Q: What is the target, and where is its site?

A: It is an HPr family phosphocarrier protein from an Oscillospiraceae bacterium. The site spans helices and neighboring loops, with exposed hydrophobic side chains and some charged ones.

Q: Here is the target: MTIRFASVNDIKEFVSIATVQPFSIRVDDGEHCVNATSFMEMCTLDFRKPLAVDAGSAENEAQLALAAQNYIAS

And here is the starting binder, a nanobody: QVQLQESGGGLVQAGGSLRLSCAVSGIIIDLFMMYWYRQAPGKQRELVAIILDDDEIFYADSAKGRFTISRDNTKNTVYLQMDNLKPEDTAVYYCNAKDIDAKYWGQGTQVTVSS

Co-folded model of the target and the binder:
Amino acid sequence: MTIRFASVNDIKEFVSIATVQPFSIRVDDGEHCVNATSFMEMCTLDFRKPLAVDAGSAENEAQLALAAQNYIAS
Amino acid sequence: QVQLQESGGGLVQAGGSLRLSCAVSGIIIDLFMMYWYRQAPGKQRELVAIILDDDEIFYADSAKGRFTISRDNTKNTVYLQMDNLKPEDTAVYYCNAKDIDAKYWGQGTQVTVSS
Repeated sequence: MTIRFASVNDIKEFVSIATVQPFSIRVDDGEHCVNATSFMEMCTLDFRKPLAVDAGSAENEAQLALAAQNYIAS
Repeated sequence: QVQLQESGGGLVQAGGSLRLSCAVSGIIIDLFMMYWYRQAPGKQRELVAIILDDDEIFYADSAKGRFTISRDNTKNTVYLQMDNLKPEDTAVYYCNAKDIDAKYWGQGTQVTVSS
């Protein structure tokens, strides 16, 4: 799935959501792929770009999508 | 026109201190996430510290306990106080301002720590 943020608070909320998930989540801006549970790593991404999310499996991505639906890019 | 101008770099002996400044024009820094990065010769640029728009602060492990990021919104300036400097801290230090829509870089200031 792909995400976008509208504010710094969106980034904080997404990191909080990712931190409570029972699976690993990585976010990729096309140049760097970072750990979604690390706020410092997430802050190094280019937020102007659509961000690709990898949760390891389709089941995990579906679960993450429900929790993070406010950040899903169309 | 946005400008980020770093200053305060130089040559210092190990154990010494430096204070870097990033004077900013064209944007209001309290609306941005403000960063210090550094790049040593032959290495990738690495994140050193972040100060958020709400003053929340994060440090890389290599900087914790020795470096302090701060800002003065009335001067539109960000600082990096570097104490107990080590030769491994030798790098070009860059100021960076980022929000959701924009990213701006300074030209960098050289820090050289001699043993």

What are the answers based on?

A: Every structure and binding outcome here is a prediction from a modeled complex, not a measurement. Numbering is sequential along each chain, rather than by an antibody scheme. Each variant is compared with the template, the best design so far.

Q: In the binder's CDR3, K103 forms a salt bridge with target D46 and lies near target R48. Briefly, what does K to N at position 103 do to binding?

A: It is predicted to improve it, and this variant becomes the template. N103 gives up the salt bridge and only grazes R48. Removing a positive charge beside that arginine probably outweighs the loss.

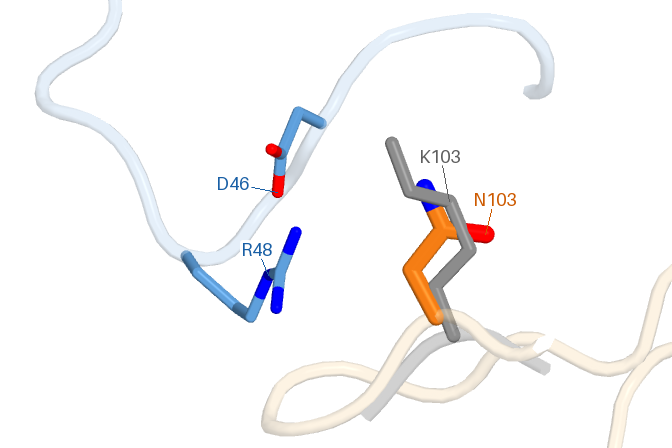
K to N at position 103 near target D46 and R48, with the old side chain gray, the new one orange and target residues blue. Throughout, dashed lines are the polar contacts of just the one model drawn; some don't hold up in repeat predictions, and the text doesn't count them.

Q: M33 in CDR1 rests against target V8 and F47. Evaluate M to F at position 33: better binder, worse or equivalent?

A: A worse binder, by prediction. F33 keeps V8 but trades F47 for target C43. A rigid ring may fit this space less well than flexible methionine.

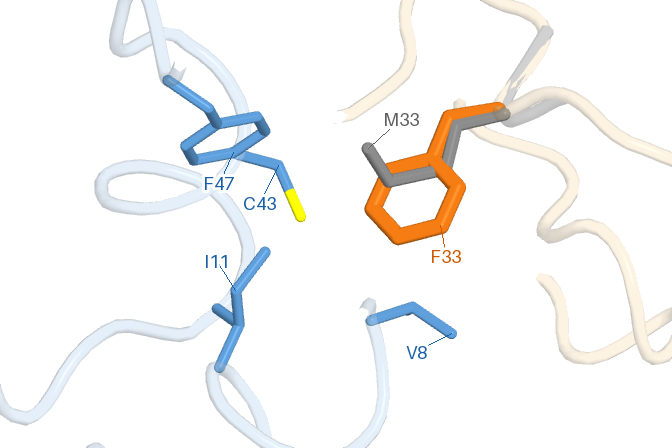
M to F at position 33, with target V8, I11, C43 and F47.

Q: I50 in CDR2 contacts target M40 and C43. Assume I to Y at position 50 were introduced. Is binding predicted to drop?

A: Yes, sharply. Y50 meets the same residues, but binder L47 loses target T44 and binder F58 loses target F39. The bulky ring seems to push its neighbors off the surface.

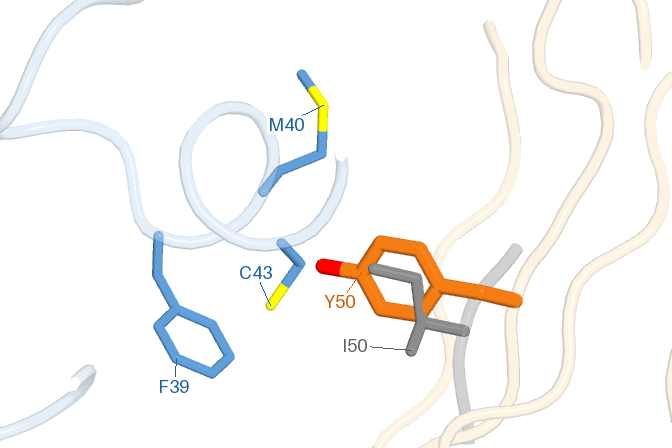
I to Y at position 50, with target F39, M40 and C43.

Q: D55 in CDR2 makes no lasting contact with the target. Is the variant with D to G at position 55 worse than the template?

A: No, they are predicted to be comparable, so the template stays. G55 makes no lasting contact either, which suggests this side chain contributes little.

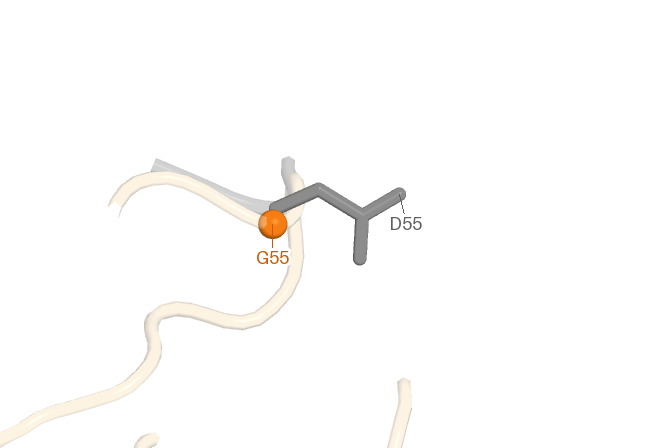
D to G at position 55, with no target residue close enough to draw.

Q: L52 in CDR2 leans on target F39. In short, how does L to F at position 52 affect binding?

A: It is predicted to impair it greatly. F52 reaches target V8 and C43 as well as F39, but binder I50 loses target M40, and binder D54 loses its salt bridge with target K12. The ring probably gains its contacts by disturbing the surrounding fit.

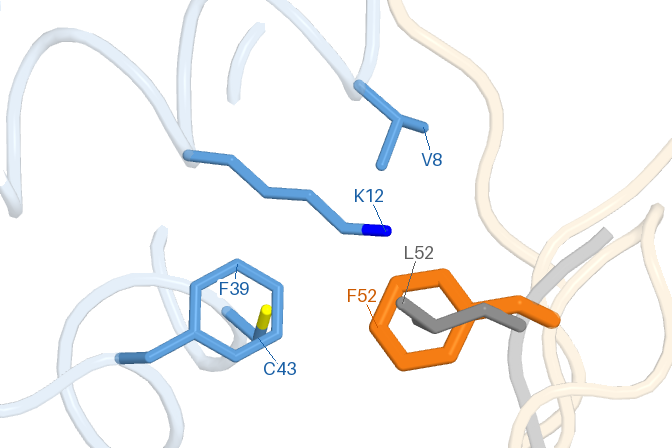
L to F at position 52, with target V8, K12, F39 and C43.

Q: Take the same leucine against F39. Is L to V at position 52 better, worse or equivalent?

A: Equivalent in the predictions, so leucine stays. V52 still touches F39, and a smaller aliphatic group appears sufficient. The bridge from binder D54 to target K12 disappears here too, so its loss alone is unlikely to explain the phenylalanine result.

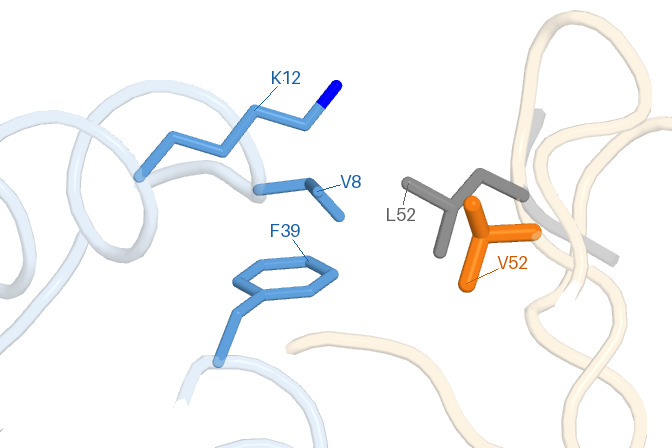
L to V at position 52, with target V8, K12 and F39.

Q: D53 in CDR2 just brushes target V8. With D to E at position 53, is binding expected to fall?

A: No, it is expected to stay level, and the template is unchanged. E53 brushes V8 in the same way. Binder L47 loses target T44, apparently at little cost.

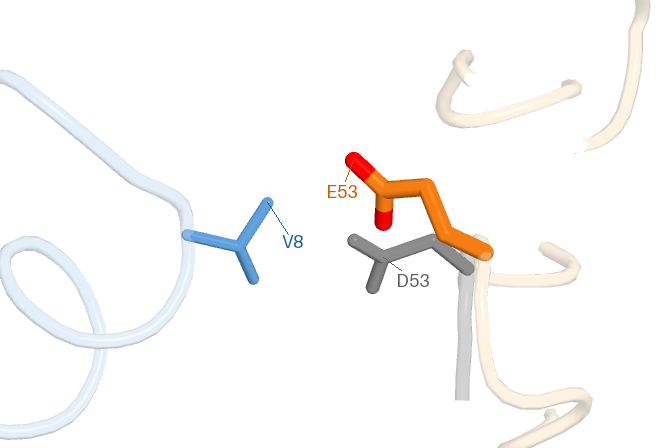
D to E at position 53, with target V8.

Q: Back to L52 and its contact with target F39. Does the variant with L to R at position 52 bind worse than the template?

A: Yes, it is predicted to be far worse. The model cannot place this binder reliably, so there are no contacts to interpret. Plausibly, a long, positive side chain is ill suited to hydrophobic F39 and the nearby target K12.

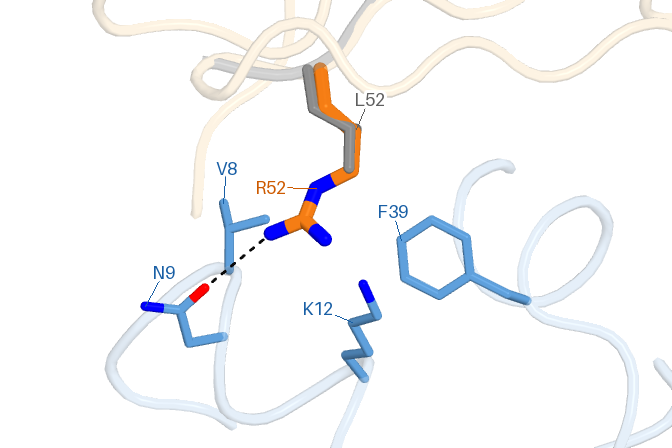
L to R at position 52, with target V8, N9, K12 and F39.

Q: The template's N103 only grazes target R48. Briefly, N to W at position 103 and binding?

A: The prediction is that it impairs it. W103 lies against target D46 and R48, so contact actually increases. Covering charged groups with a large hydrophobic ring may cost them favorable interactions with water.

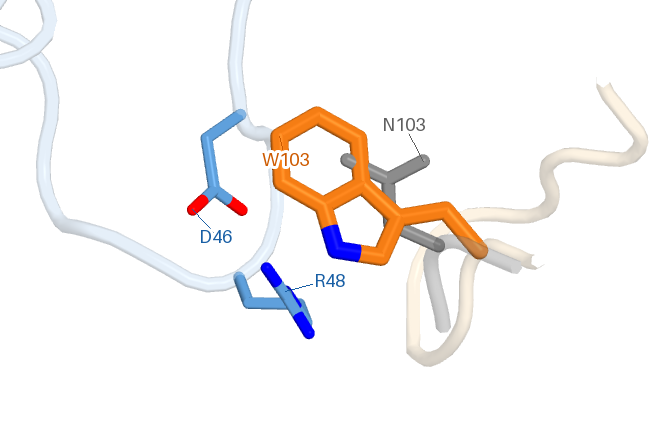
N to W at position 103, with target D46 and R48.

Q: I100 in CDR3 touches target F5, A6, S7 and F47. Evaluate I to F at position 100: better, worse or equivalent?

A: A better binder, as modeled, and it becomes the template, with N103 carried along. F100 keeps those contacts and extends to target V8 and I11, although the bridge from binder D54 to target K12 is lost. The ring probably fills a hydrophobic hollow that isoleucine only partly occupies.

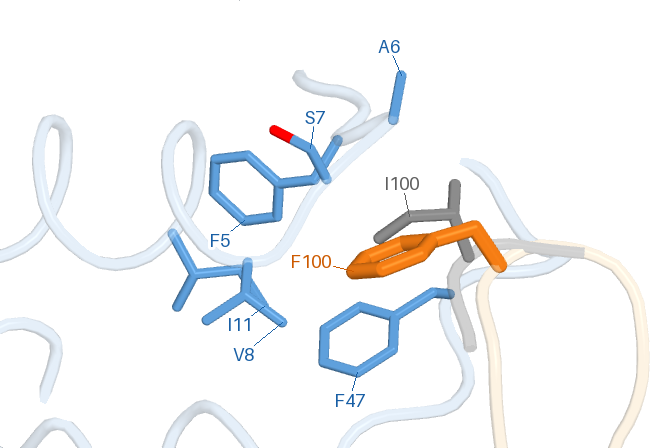
I to F at position 100, with target F5, A6, S7, V8, I11 and F47.

Q: In this template, M33 still contacts target V8 and F47. Suppose M to F at position 33 were introduced here. Is binding predicted to drop?

A: Yes, steeply. F33 keeps both contacts, but binder F100 loses V8 and binder I50 loses target M40. The rings at 33 and 100 likely compete for room around V8, which could explain why the penalty is larger than before.

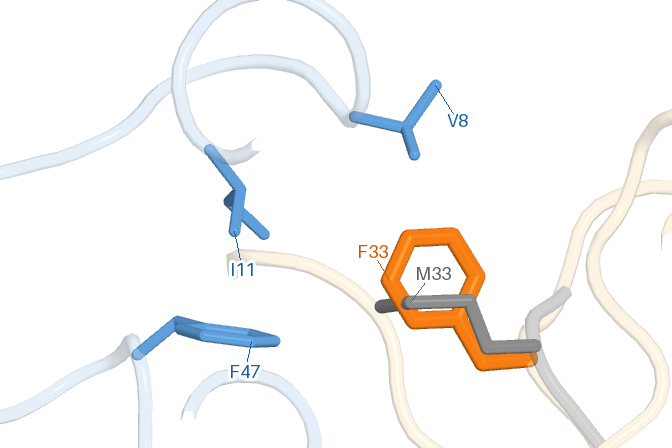
M to F at position 33, with target V8, I11 and F47.

Q: F100 covers target F5 through V8, plus I11 and F47. Is the variant with F to S at position 100 worse than the template?

A: Yes, far worse by prediction. S100 retains only target A6, and binder K98 loses target F47. The return of the bridge from binder D54 to target K12 does not compensate. Small, polar serine presumably leaves the hydrophobic hollow empty.

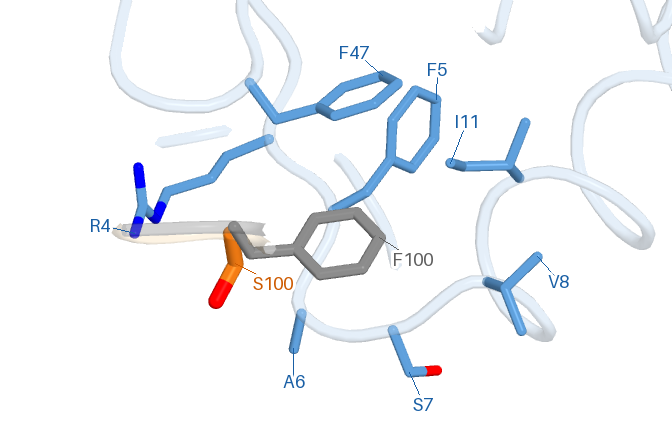
F to S at position 100, with target F5, A6, S7, V8, I11 and F47 among the residues drawn.

Q: A102 in CDR3 sits at the fringe of target R48. In brief, what does A to G at position 102 do?

A: It has no predicted effect, so alanine stays. G102 is just as marginal to R48, and the methyl group seems dispensable.

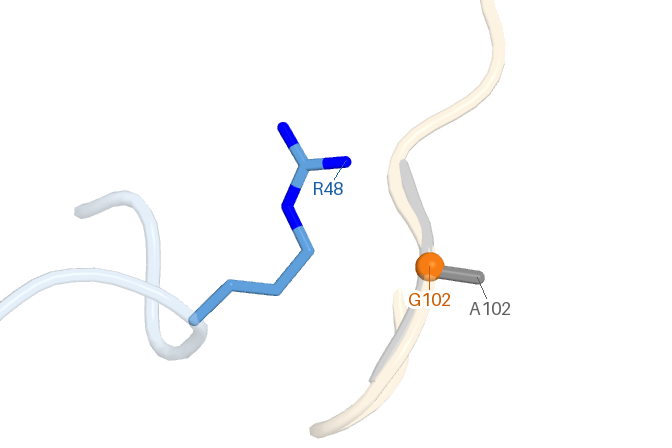
A to G at position 102, with target R48.

Q: Its neighbor D101 also makes glancing contact with target R48. Is D to E at position 101 better, worse or equivalent?

A: Predicted to be equivalent, and it is not carried forward. E101 keeps the negative charge, but its extra length produces no salt bridge with R48.

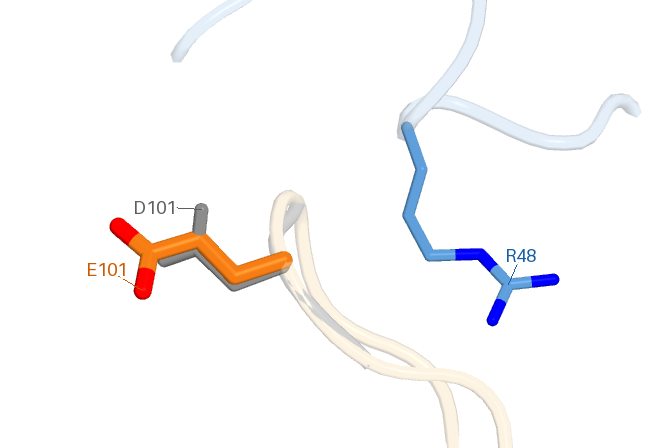
D to E at position 101, with target R48.

Q: Y59 in CDR2 skims target M40. Assuming Y to R at position 59, is binding expected to drop?

A: No, it is expected to hold steady, and tyrosine stays. R59 also skims M40. Tolerance of such different chemistry suggests that the side chain lies mostly outside the interface.

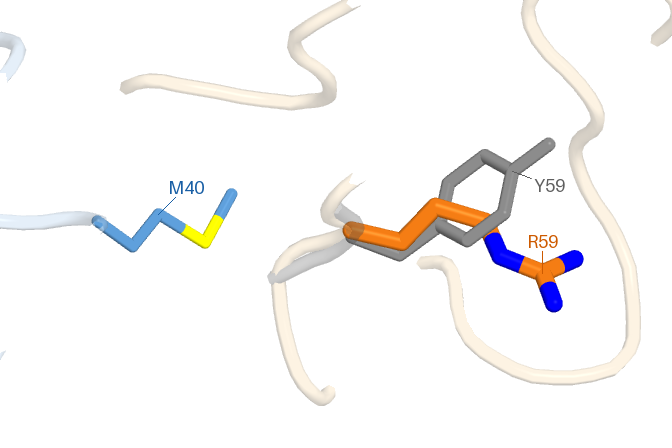
Y to R at position 59, with target M40.

Q: I50 still sits against target M40 and C43. Is the variant with I to G at position 50 worse than the template?

A: Yes, predicted binding is much weaker. G50 has no stable hold on the target, and binder F58 loses target F39, though binder D54 regains its bridge to target K12. Glycine probably leaves a gap where tyrosine causes crowding.

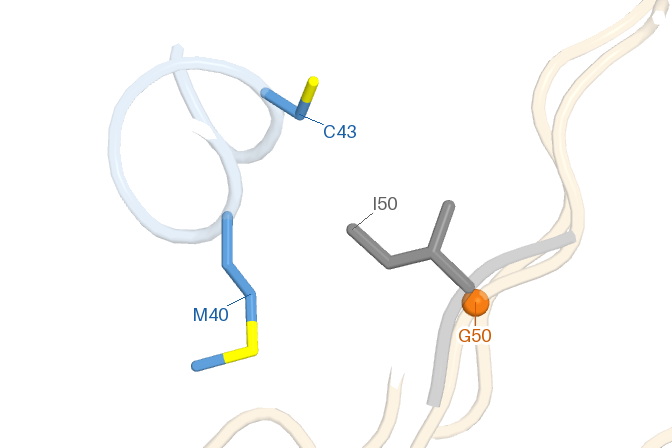
I to G at position 50, with target M40 and C43.

Q: Return to M33, against target V8 and F47. Briefly, M to L at position 33 and binding?

A: No real effect is predicted, so methionine stays. L33 keeps V8 and lets go of F47. Together with the phenylalanine variants, this suggests that modest bulk matters more here than reaching F47.

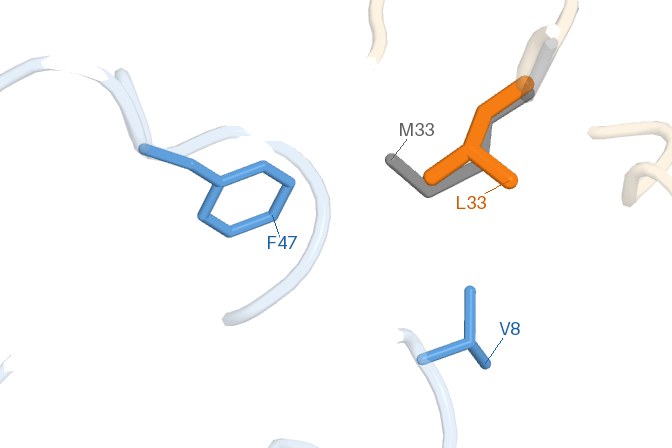
M to L at position 33, with target V8 and F47.

Q: E56 in CDR2 forms a salt bridge with target K12. Evaluate E to I at position 56: better, worse or equivalent?

A: A worse binder, in the predictions. I56 hardly reaches K12, and binder D54 takes up a bridge to it instead. Meanwhile, binder L47 loses target T44, and binder I50 loses target M40 and C43. The E56 bridge may therefore help position the hydrophobic contacts in a way that D54 cannot.

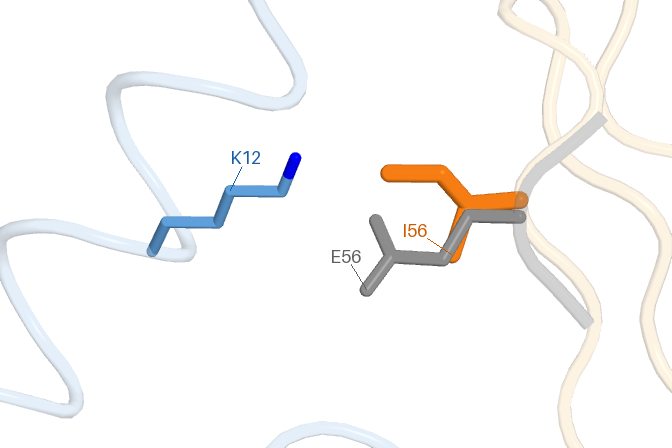
E to I at position 56, with target K12.

Q: Which design is best overall?

A: The one with K to N at position 103 and I to F at position 100. It is predicted to bind far better than the start, with moderate confidence in the modeled interface.

Its sequence is: QVQLQESGGGLVQAGGSLRLSCAVSGIIIDLFMMYWYRQAPGKQRELVAIILDDDEIFYADSAKGRFTISRDNTKNTVYLQMDNLKPEDTAVYYCNAKDFDANYWGQGTQVTVSS

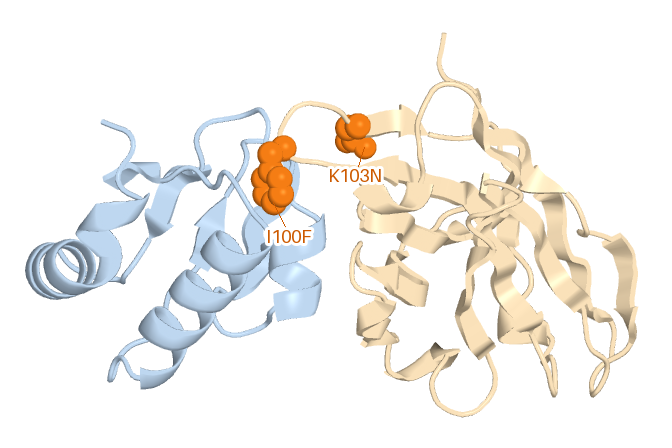
The final complex, with the target pale blue, the binder pale orange and side chains that differ from the start as orange spheres.

Q: What does this target want from a binder?

A: The predictions favor closely fitted hydrophobic side chains. Phenylalanine at binder position 100 suits the hollow around target F5, V8, I11 and F47. Aliphatic residues are favored elsewhere: methionine or leucine at 33 against V8, isoleucine at 50 against M40 and C43, and leucine or valine at 52 against F39.

Among polar positions, the predictions favor glutamate at 56, paired with target K12, and a small neutral residue at 103, near target R48. Binder Y35 hydrogen bonds to the target backbone at C43, and binder K98 does so from C43 through L45, while binder L47 and F58 flank target M40. No variant changes these, so their importance is inferred from contacts alone. Positions 53, 55, 59, 101 and 102 tolerate the mutations tried.

The predictions disfavor aromatic rings at 33, 50 and 52, arginine at 52, lysine or tryptophan at 103, losing the acid at 56, and very small residues at 50 or 100. Added contact appears to help only where there is room for it and the chemistry matches.